A binder for this site must cover exposed aromatic and aliphatic side chains while accommodating the arginines, histidines and backbone groups that lie among them. Burying nonpolar surface is favorable, but a polar group stripped of water needs a new hydrogen-bond partner. The target is a putative antitoxin component of a toxin-antitoxin system (TIGR02293 family) from Gammaproteobacteria, and the binder is a 93-residue minibinder.

Target sequence: MATKYSIEPDAKLASLAKDMFHGDDEGARRWLKSPARQFNGESPVEHAQTEQGAREVEALIGRIRHGVLS

Starting binder: PSNLTLKEILKLIKIIEKIIKKVQKILKKAKKILPKSKEVKRFIKNMPAQKVALKPIKEMSEEQKKLIFPVFFKNFLITVERIFRFIEKKILN

Predicted complex (target, then binder):
């Protein structure tokens, strides 16, 4: 039921996650919508609904990109 | 493949951490042999980047790990292969 009103990532977040997944938009969107422990059970897209949350999600993606976009 | 279980991912992460440490030691020796090599300098930066990415991956939920770990692992194997091929060609012959 929680996915009935799923939040879609904005274009910037979707693009950053897609780059992290080497162009796999579907995988990236599933990752963005999955509950995350580092965000107290919120998905990255849910956490990104505040400005500070968005910055935290982008920082996380940035750290991961260092090891997947070499 | 993308069908890895959580148990398998956790085992591979531990193996990857050990490999990162061993490769870093090898690259430190390679830098002494080829101190001005741009390739060695680049590889020395690549290994810490793998470790930096691995830390948040370890903290992810099971579903998130299953999504991102295959991408990380493929890139890791390619990176390690490039390093060892370089060592073989330029240092060992």
């Amino acid at each position: 039921m929680a996915t009935k009103y799923s939040i879609e990532p904005d274009a910037k977040l979707a693009s950053l996650a897609k780059d992290m997944f080497h162009g796999d938009d579907e995988g990236a969107r599933r990752w963005l919508k999955s509950p995350a422990r580092q965000f107290n059970g919120e998905s990255p897209v849910e956490h990104a609904q505040t400005e500070q949350g968005a910055r935290e999600v982008e920082a996380l993606i940035g750290r991961i990109r260092h090891g997947v976009l070499s | 493949p993308s069908n890895l279980t959580l148990k398998e991912i956790l085992k591979l992460i531990k193996i990857i951490e050990k490999i990162i440490k061993k490769v870093q030691k090898i690259l430190k020796k390679a830098k002494k042999i080829l101190p001005k090599s741009k390739e060695v300098k680049r590889f020395i930066k690549n290994m810490p980047a793998q470790k930096v990415a691995l830390k948040p991956i370890k903290e992810m939920s099971e579903e998130q790990k299953k999504l991102i770990f295959p991408v990380f692992f493929k890139n890791f194997l390619i990176t390690v292969e490039r390093i060892f091929r370089f060592i073989e060609k330029k240092i060992l012959n």

All structures and binding effects described here are computed predictions, not laboratory measurements. The binder initially meets the target through its second and third helices and the loop between them. Each variant is built on and compared with the best design so far, called the reference.

Ile68Phe/Asn75Gln, in the third helix, strengthens the modelled interaction and becomes the reference. Phe68 lies against target Met20, Phe21 and Ile64, as isoleucine did, and its ring may fill this nonpolar patch better. Position 75 exchanges a hydrogen bond to the backbone of target Gly67 and contact with Val68 for contact with His22. Binder Val71 also shifts from target Val68 to Phe21. Neither edit can be credited alone.

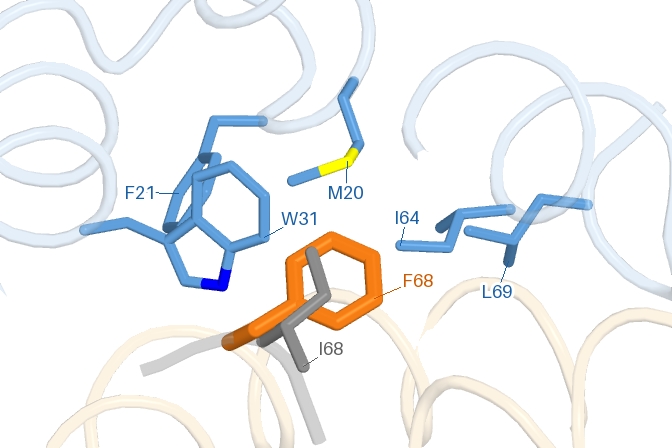
Ile68Phe is shown with the old side chain in gray, the new one in orange, and target residues, including Met20, Phe21 and Ile64, in blue. Here and below, any dashes link polar atoms that lie close in one sampled model; the discussion ignores those that don't recur across predictions.

With Gln64Gly/Phe68Leu, the modelled interaction gets much weaker. Binder Gln64, in the third helix, rests against target Trp31 and Ser34 and hydrogen-bonds to the backbone of both, whereas glycine only grazes Trp31. Leu68 keeps the partners of Phe68, so the lost amide is a plausible cause, though the smaller leucine may contribute.

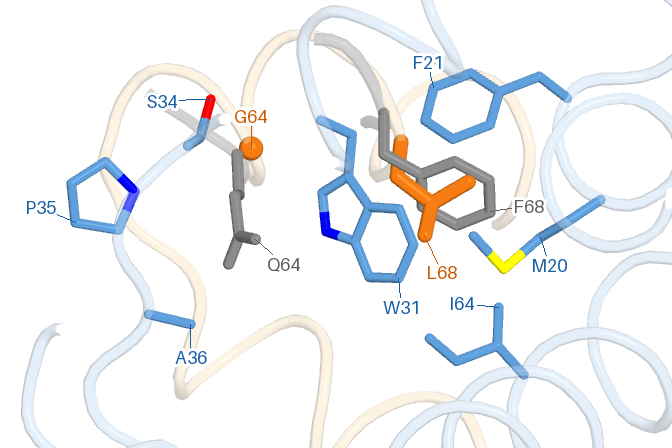
Gln64Gly/Phe68Leu appears beside target Met20, Phe21, Trp31, Ser34 and Ile64.

Ala49Glu/Thr79Val weakens the modelled interaction. In the second helix, Glu49 remains at the fringe of target His66 and Gly67 and also brushes Ser70. In the third, Thr79 hydrogen-bonds to the backbone of target Val68. Valine has a similar shape but no hydroxyl, so it loses that bond and most of the contact, which may account for some of the decline.

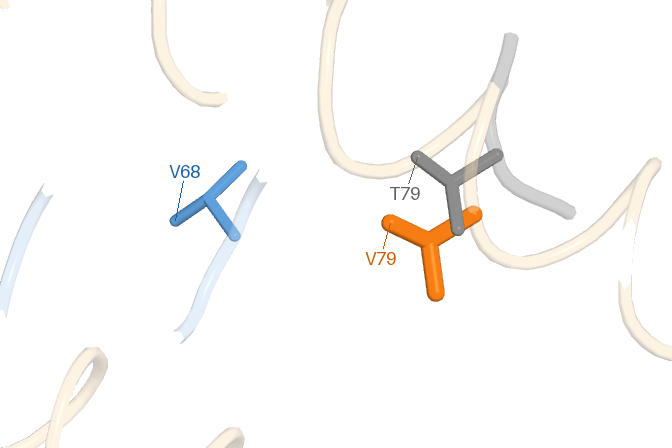
Thr79Val is drawn next to target Val68.

Ala49Ile/Phe72Ile leaves the modelled interaction far weaker. Phe72, in the third helix, leans on target Val68, and Ala49 skims His66 and Gly67, but neither isoleucine holds a consistent contact. Binder Leu67 also loses target Phe21. Both replacements are hydrophobic, which suggests that shape and reach matter too.

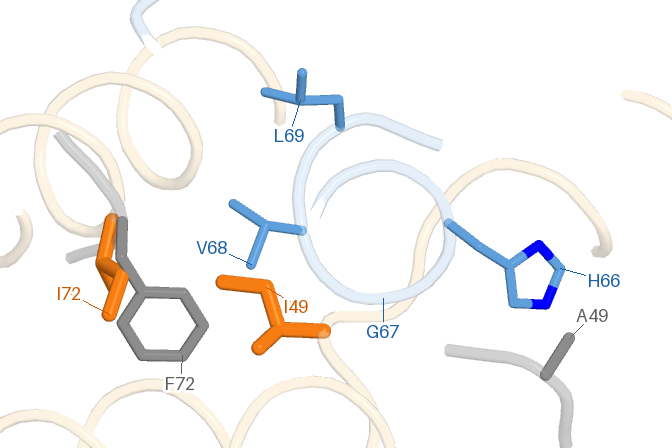
Ala49Ile/Phe72Ile is shown with target His66, Gly67, Val68 and Leu69.

For Gln50Val/Gln64Leu, the modelled interaction weakens sharply. In the reference, Gln50 of the second helix lies against target Gly67 and Val68. The variant cannot be placed reliably on the target, so its contacts are unknown. Chemically, leucine offers about the bulk of Gln64 but cannot make its side-chain hydrogen bonds.

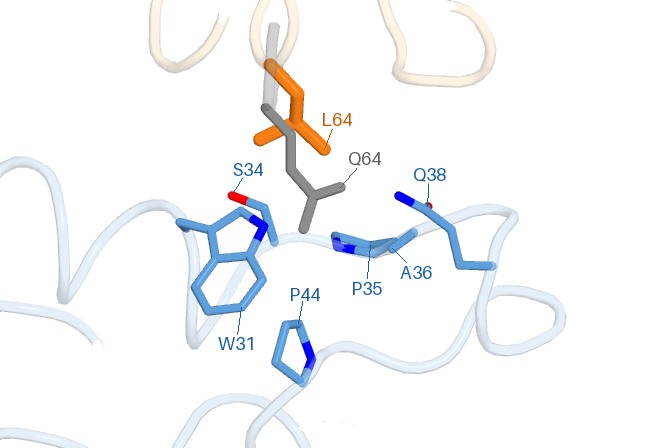
Gln64Leu is seen among target Trp31, Ser34, Pro35 and Ala36.

Gln50Ile/Phe68Trp gives a much weaker modelled interaction. Trp68 retains the partners of Phe68 and adds target Val68, while binder Glu63 gains a salt bridge to target Arg30. Ile50, however, loses Val68 and only brushes Gly67. The indole may be too large, or the branched isoleucine may suit the helix poorly. Added contacts do not guarantee a better prediction.

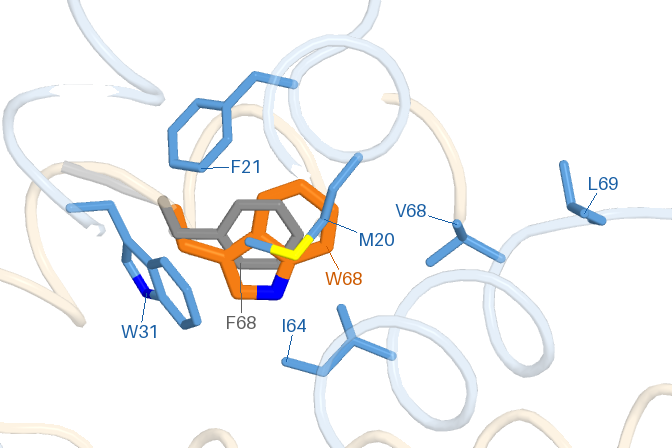
Phe68Trp appears with target Met20, Phe21, Ile64 and Val68.

With Leu67Asp/Phe68Leu, the modelled interaction is greatly weakened, and no dependable arrangement emerges. In the reference, Leu67 of the third helix sits against target Phe21, Arg30 and Trp31. Despite the nearby arginine, a carboxylate beside those aromatic rings would probably be costly to bury. The ring at binder position 68 is lost as well.

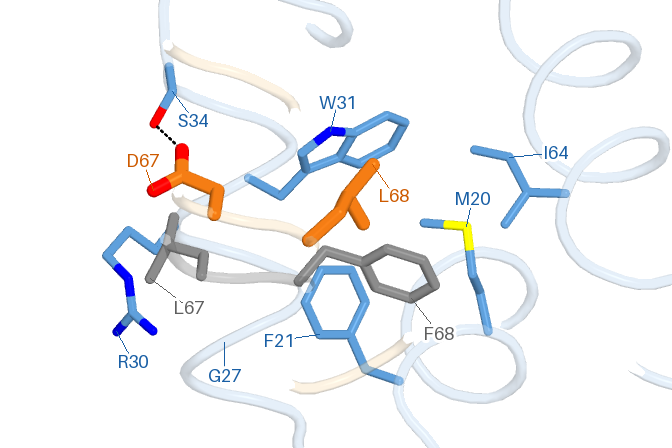
Leu67Asp/Phe68Leu is drawn near target Met20, Phe21, Arg30, Trp31 and Ile64.

Met60Glu/Phe68Lys makes the modelled interaction far weaker, leaving the binder's placement uncertain. Met60, in the binder's loop, normally covers part of target Trp31, while Phe68 occupies the nonpolar patch. Both edits put charge where hydrophobic side chains were, and the likely penalty is removing water from those charges.

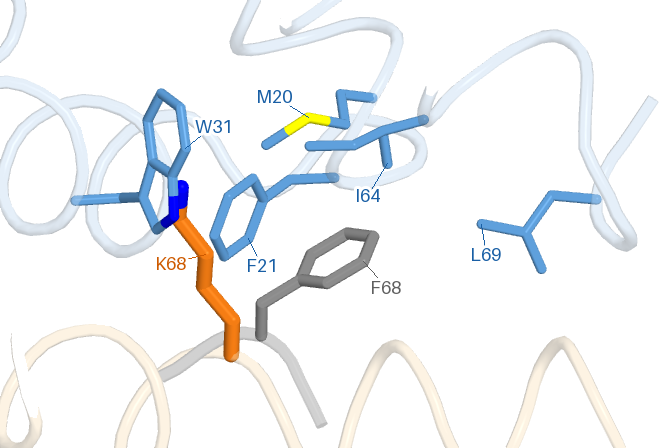
Phe68Lys, laid onto the reference's pose, is shown with target Met20, Phe21 and Ile64.

Lys58Asn/Glu59Asp, at the end of the second helix, yields a weaker modelled interaction. Position 58 has only marginal contact with target Arg37 before and after. Glu59 has a backbone hydrogen bond to that arginine, whereas Asp59 merely skirts Arg37 and Gln38. Since aspartate keeps the charge, a local change in geometry may be responsible.

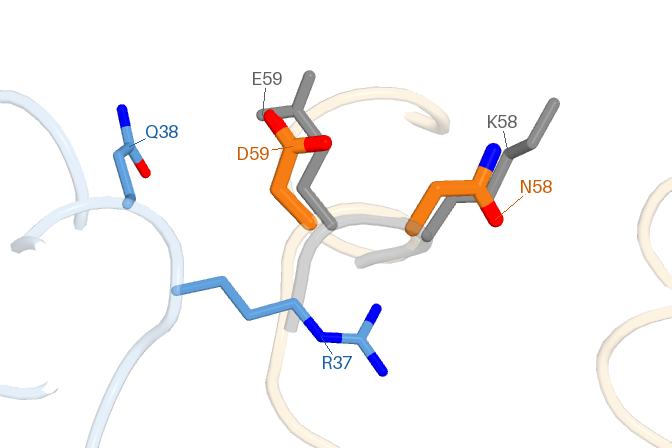
Lys58Asn/Glu59Asp is seen beside target Arg37 and Gln38.

Under Ala53Tyr/Leu67Trp, the modelled interaction becomes much weaker. Ala53, in the second helix, sits against target Gly67, a close approach that probably leaves little room for tyrosine. Trp67 could likewise crowd target Phe21 and Trp31. The predicted complex is too uncertain to confirm either idea.

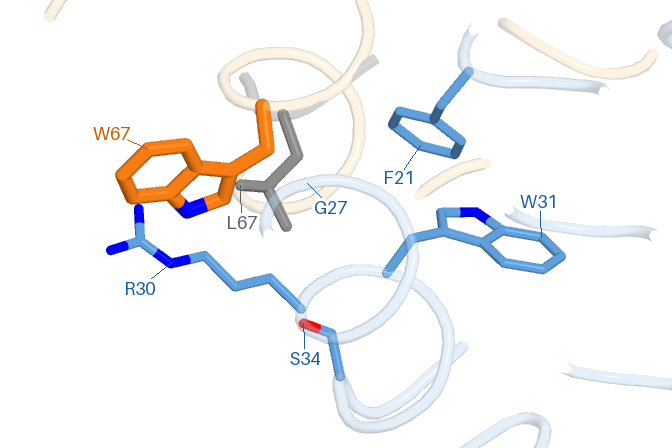
Leu67Trp appears among target Phe21, Arg30 and Trp31.

With Asn46Glu/Gln50Met, both in the second helix, the modelled interaction gets stronger, and this variant becomes the reference. Position 46 has no persistent partner in either form, and Met50 keeps only a light touch on target Gly67. The gains lie elsewhere: binder Ala49 settles against target His66, Phe68 reaches Val68, and Gln75 reaches Ser70, although Ala53 eases away from Gly67. A small repositioning of the binder may explain the result, but the two edits cannot be separated.

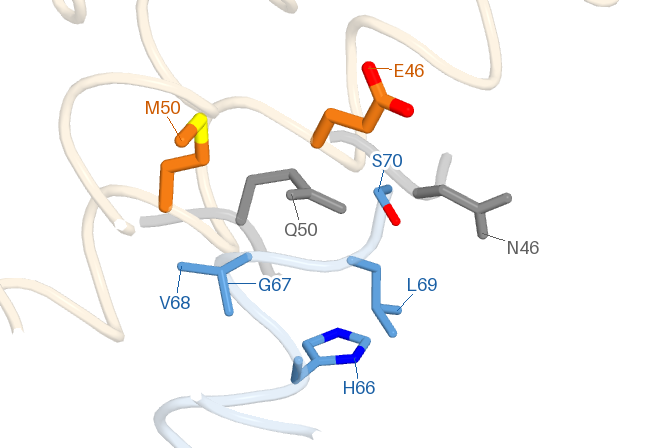
Asn46Glu/Gln50Met is drawn with the target stretch from His66 to Ser70.

Ala53Gly makes the modelled interaction weaker. Alanine lightly contacts target Arg63, Ile64 and Gly67, and glycine no longer reaches Ile64. Binder Gln75 loses target Ser70, while Gln64 gains Ala36. The methyl group may help by filling a small space and by stabilizing the helix, which flexible glycine tends to loosen.

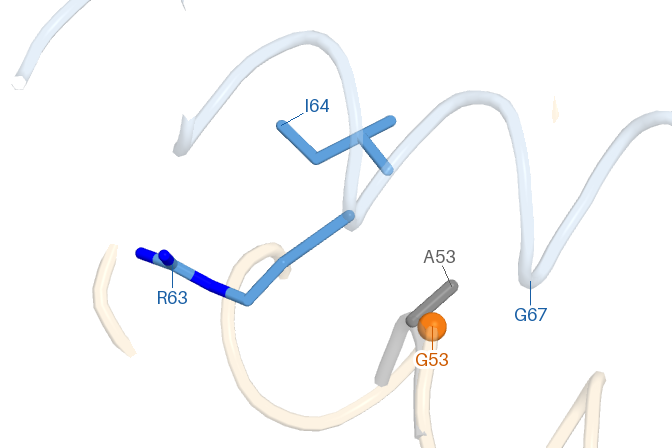
Ala53Gly is shown near target Arg63, Ile64 and Gly67.

Thr79Asn produces a stronger modelled interaction and is carried forward in the reference. By this stage Thr79 no longer holds its earlier hydrogen bond to target Val68, and Asn79 has no lasting partner on the target either. The gain belongs to this edit, but the contacts do not explain it.

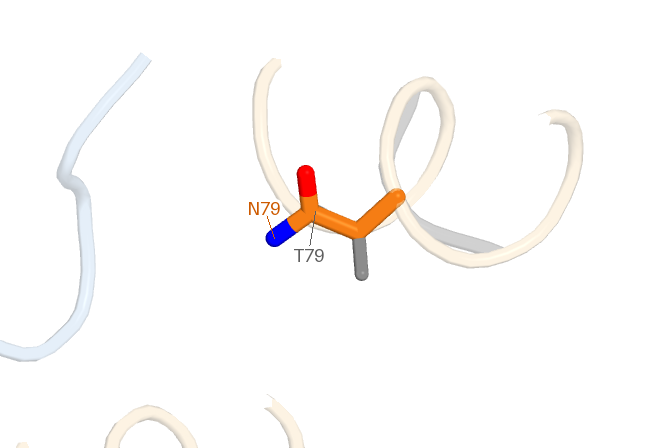
Thr79Asn is shown with no target residue close enough to be drawn.

After Ala49Val/Glu59Trp, the modelled interaction is far weaker. Val49 keeps target His66 and adds Gly67, and Trp59 lies against Arg37, which glutamate only grazes in the current reference. These contacts do not account for the loss. Valine's poorer fit to helices and the bulk of tryptophan are possible causes.

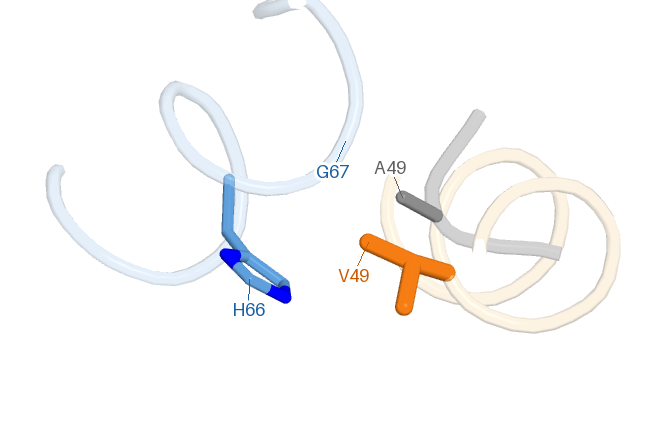
Ala49Val appears next to target His66 and Gly67.

Phe68His/Gln75Met weakens the modelled interaction greatly, and the binder finds no trustworthy position. Histidine is smaller and more polar than phenylalanine, probably a poor match for the nonpolar patch. Gln75 in the reference contacts target His22, Val68, Leu69 and Ser70, a mixed surface that may suit an amide better than methionine.

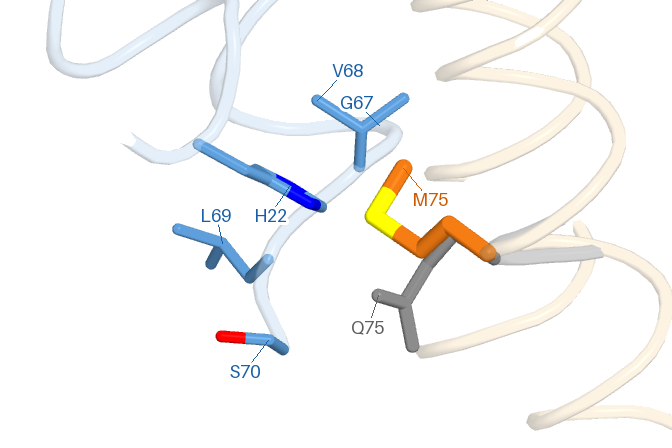
Gln75Met, laid onto the reference's pose, is drawn with target His22, Val68, Leu69 and Ser70.

From Gln64Asn/Lys65Leu comes a much weaker modelled interaction, with no reliable geometry to inspect. Binder Lys65, in the third helix, is close to target Arg37, so removing its charge might be expected to relieve repulsion. Asn64, however, is one methylene shorter than glutamine and may not reach the backbone of target Trp31 and Ser34. Either edit could be responsible.

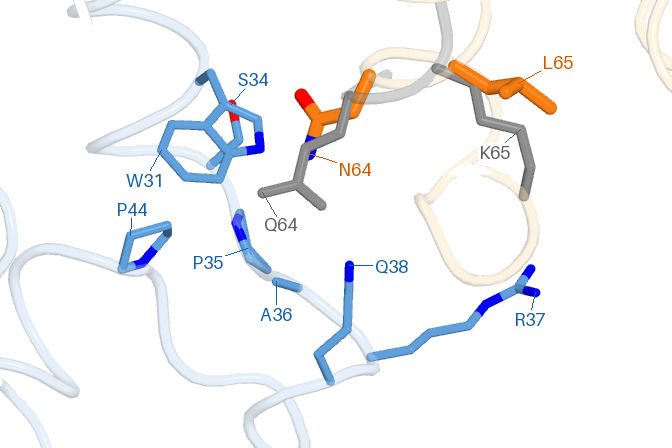
Gln64Asn/Lys65Leu is seen with target Trp31, Ser34 and Arg37.

The best design overall carries Asn46Glu/Gln50Met/Ile68Phe/Asn75Gln/Thr79Asn. Its modelled interaction is far stronger than that of the starting binder, and its interface is predicted with confidence.

Final binder: PSNLTLKEILKLIKIIEKIIKKVQKILKKAKKILPKSKEVKRFIKEMPAMKVALKPIKEMSEEQKKLFFPVFFKQFLINVERIFRFIEKKILN

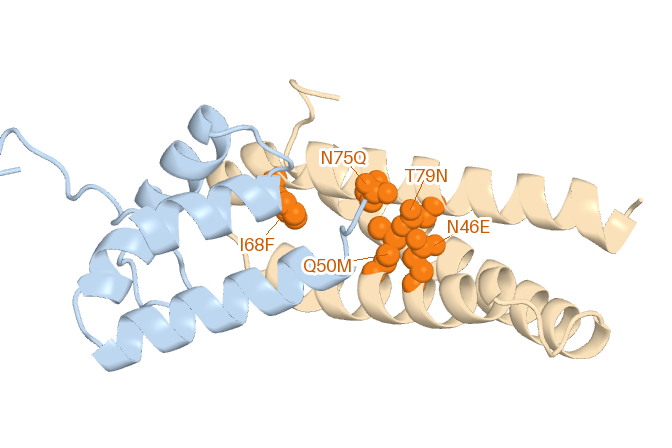
The whole final complex shows the target in pale blue and the binder in pale orange, with side chains that differ from the start as orange spheres.

The predictions favor a hydrophobic center on the binder's third helix, with Phe68 against target Met20, Phe21, Ile64 and Val68, flanked by Leu67, Val71 and Phe72. Binder Pro56 and Met60 extend this surface to target Leu60 and Trp31. They also favor glutamine at 64, hydrogen-bonded to the target backbone, and at 75, along the mixed edge, with small alanines at 49 and 53. Glu46, Met50 and Asn79 belong to the preferred design despite making little or no direct contact.

The changes to avoid, on these predictions, are charge at 60, 67 or 68, replacement of Gln64 or of the phenylalanines at 68 and 72, extra bulk at 49, 53 or 67, and glycine at 53. Apart from that glycine, these cautions come from paired edits, so the blame on any one position remains an inference.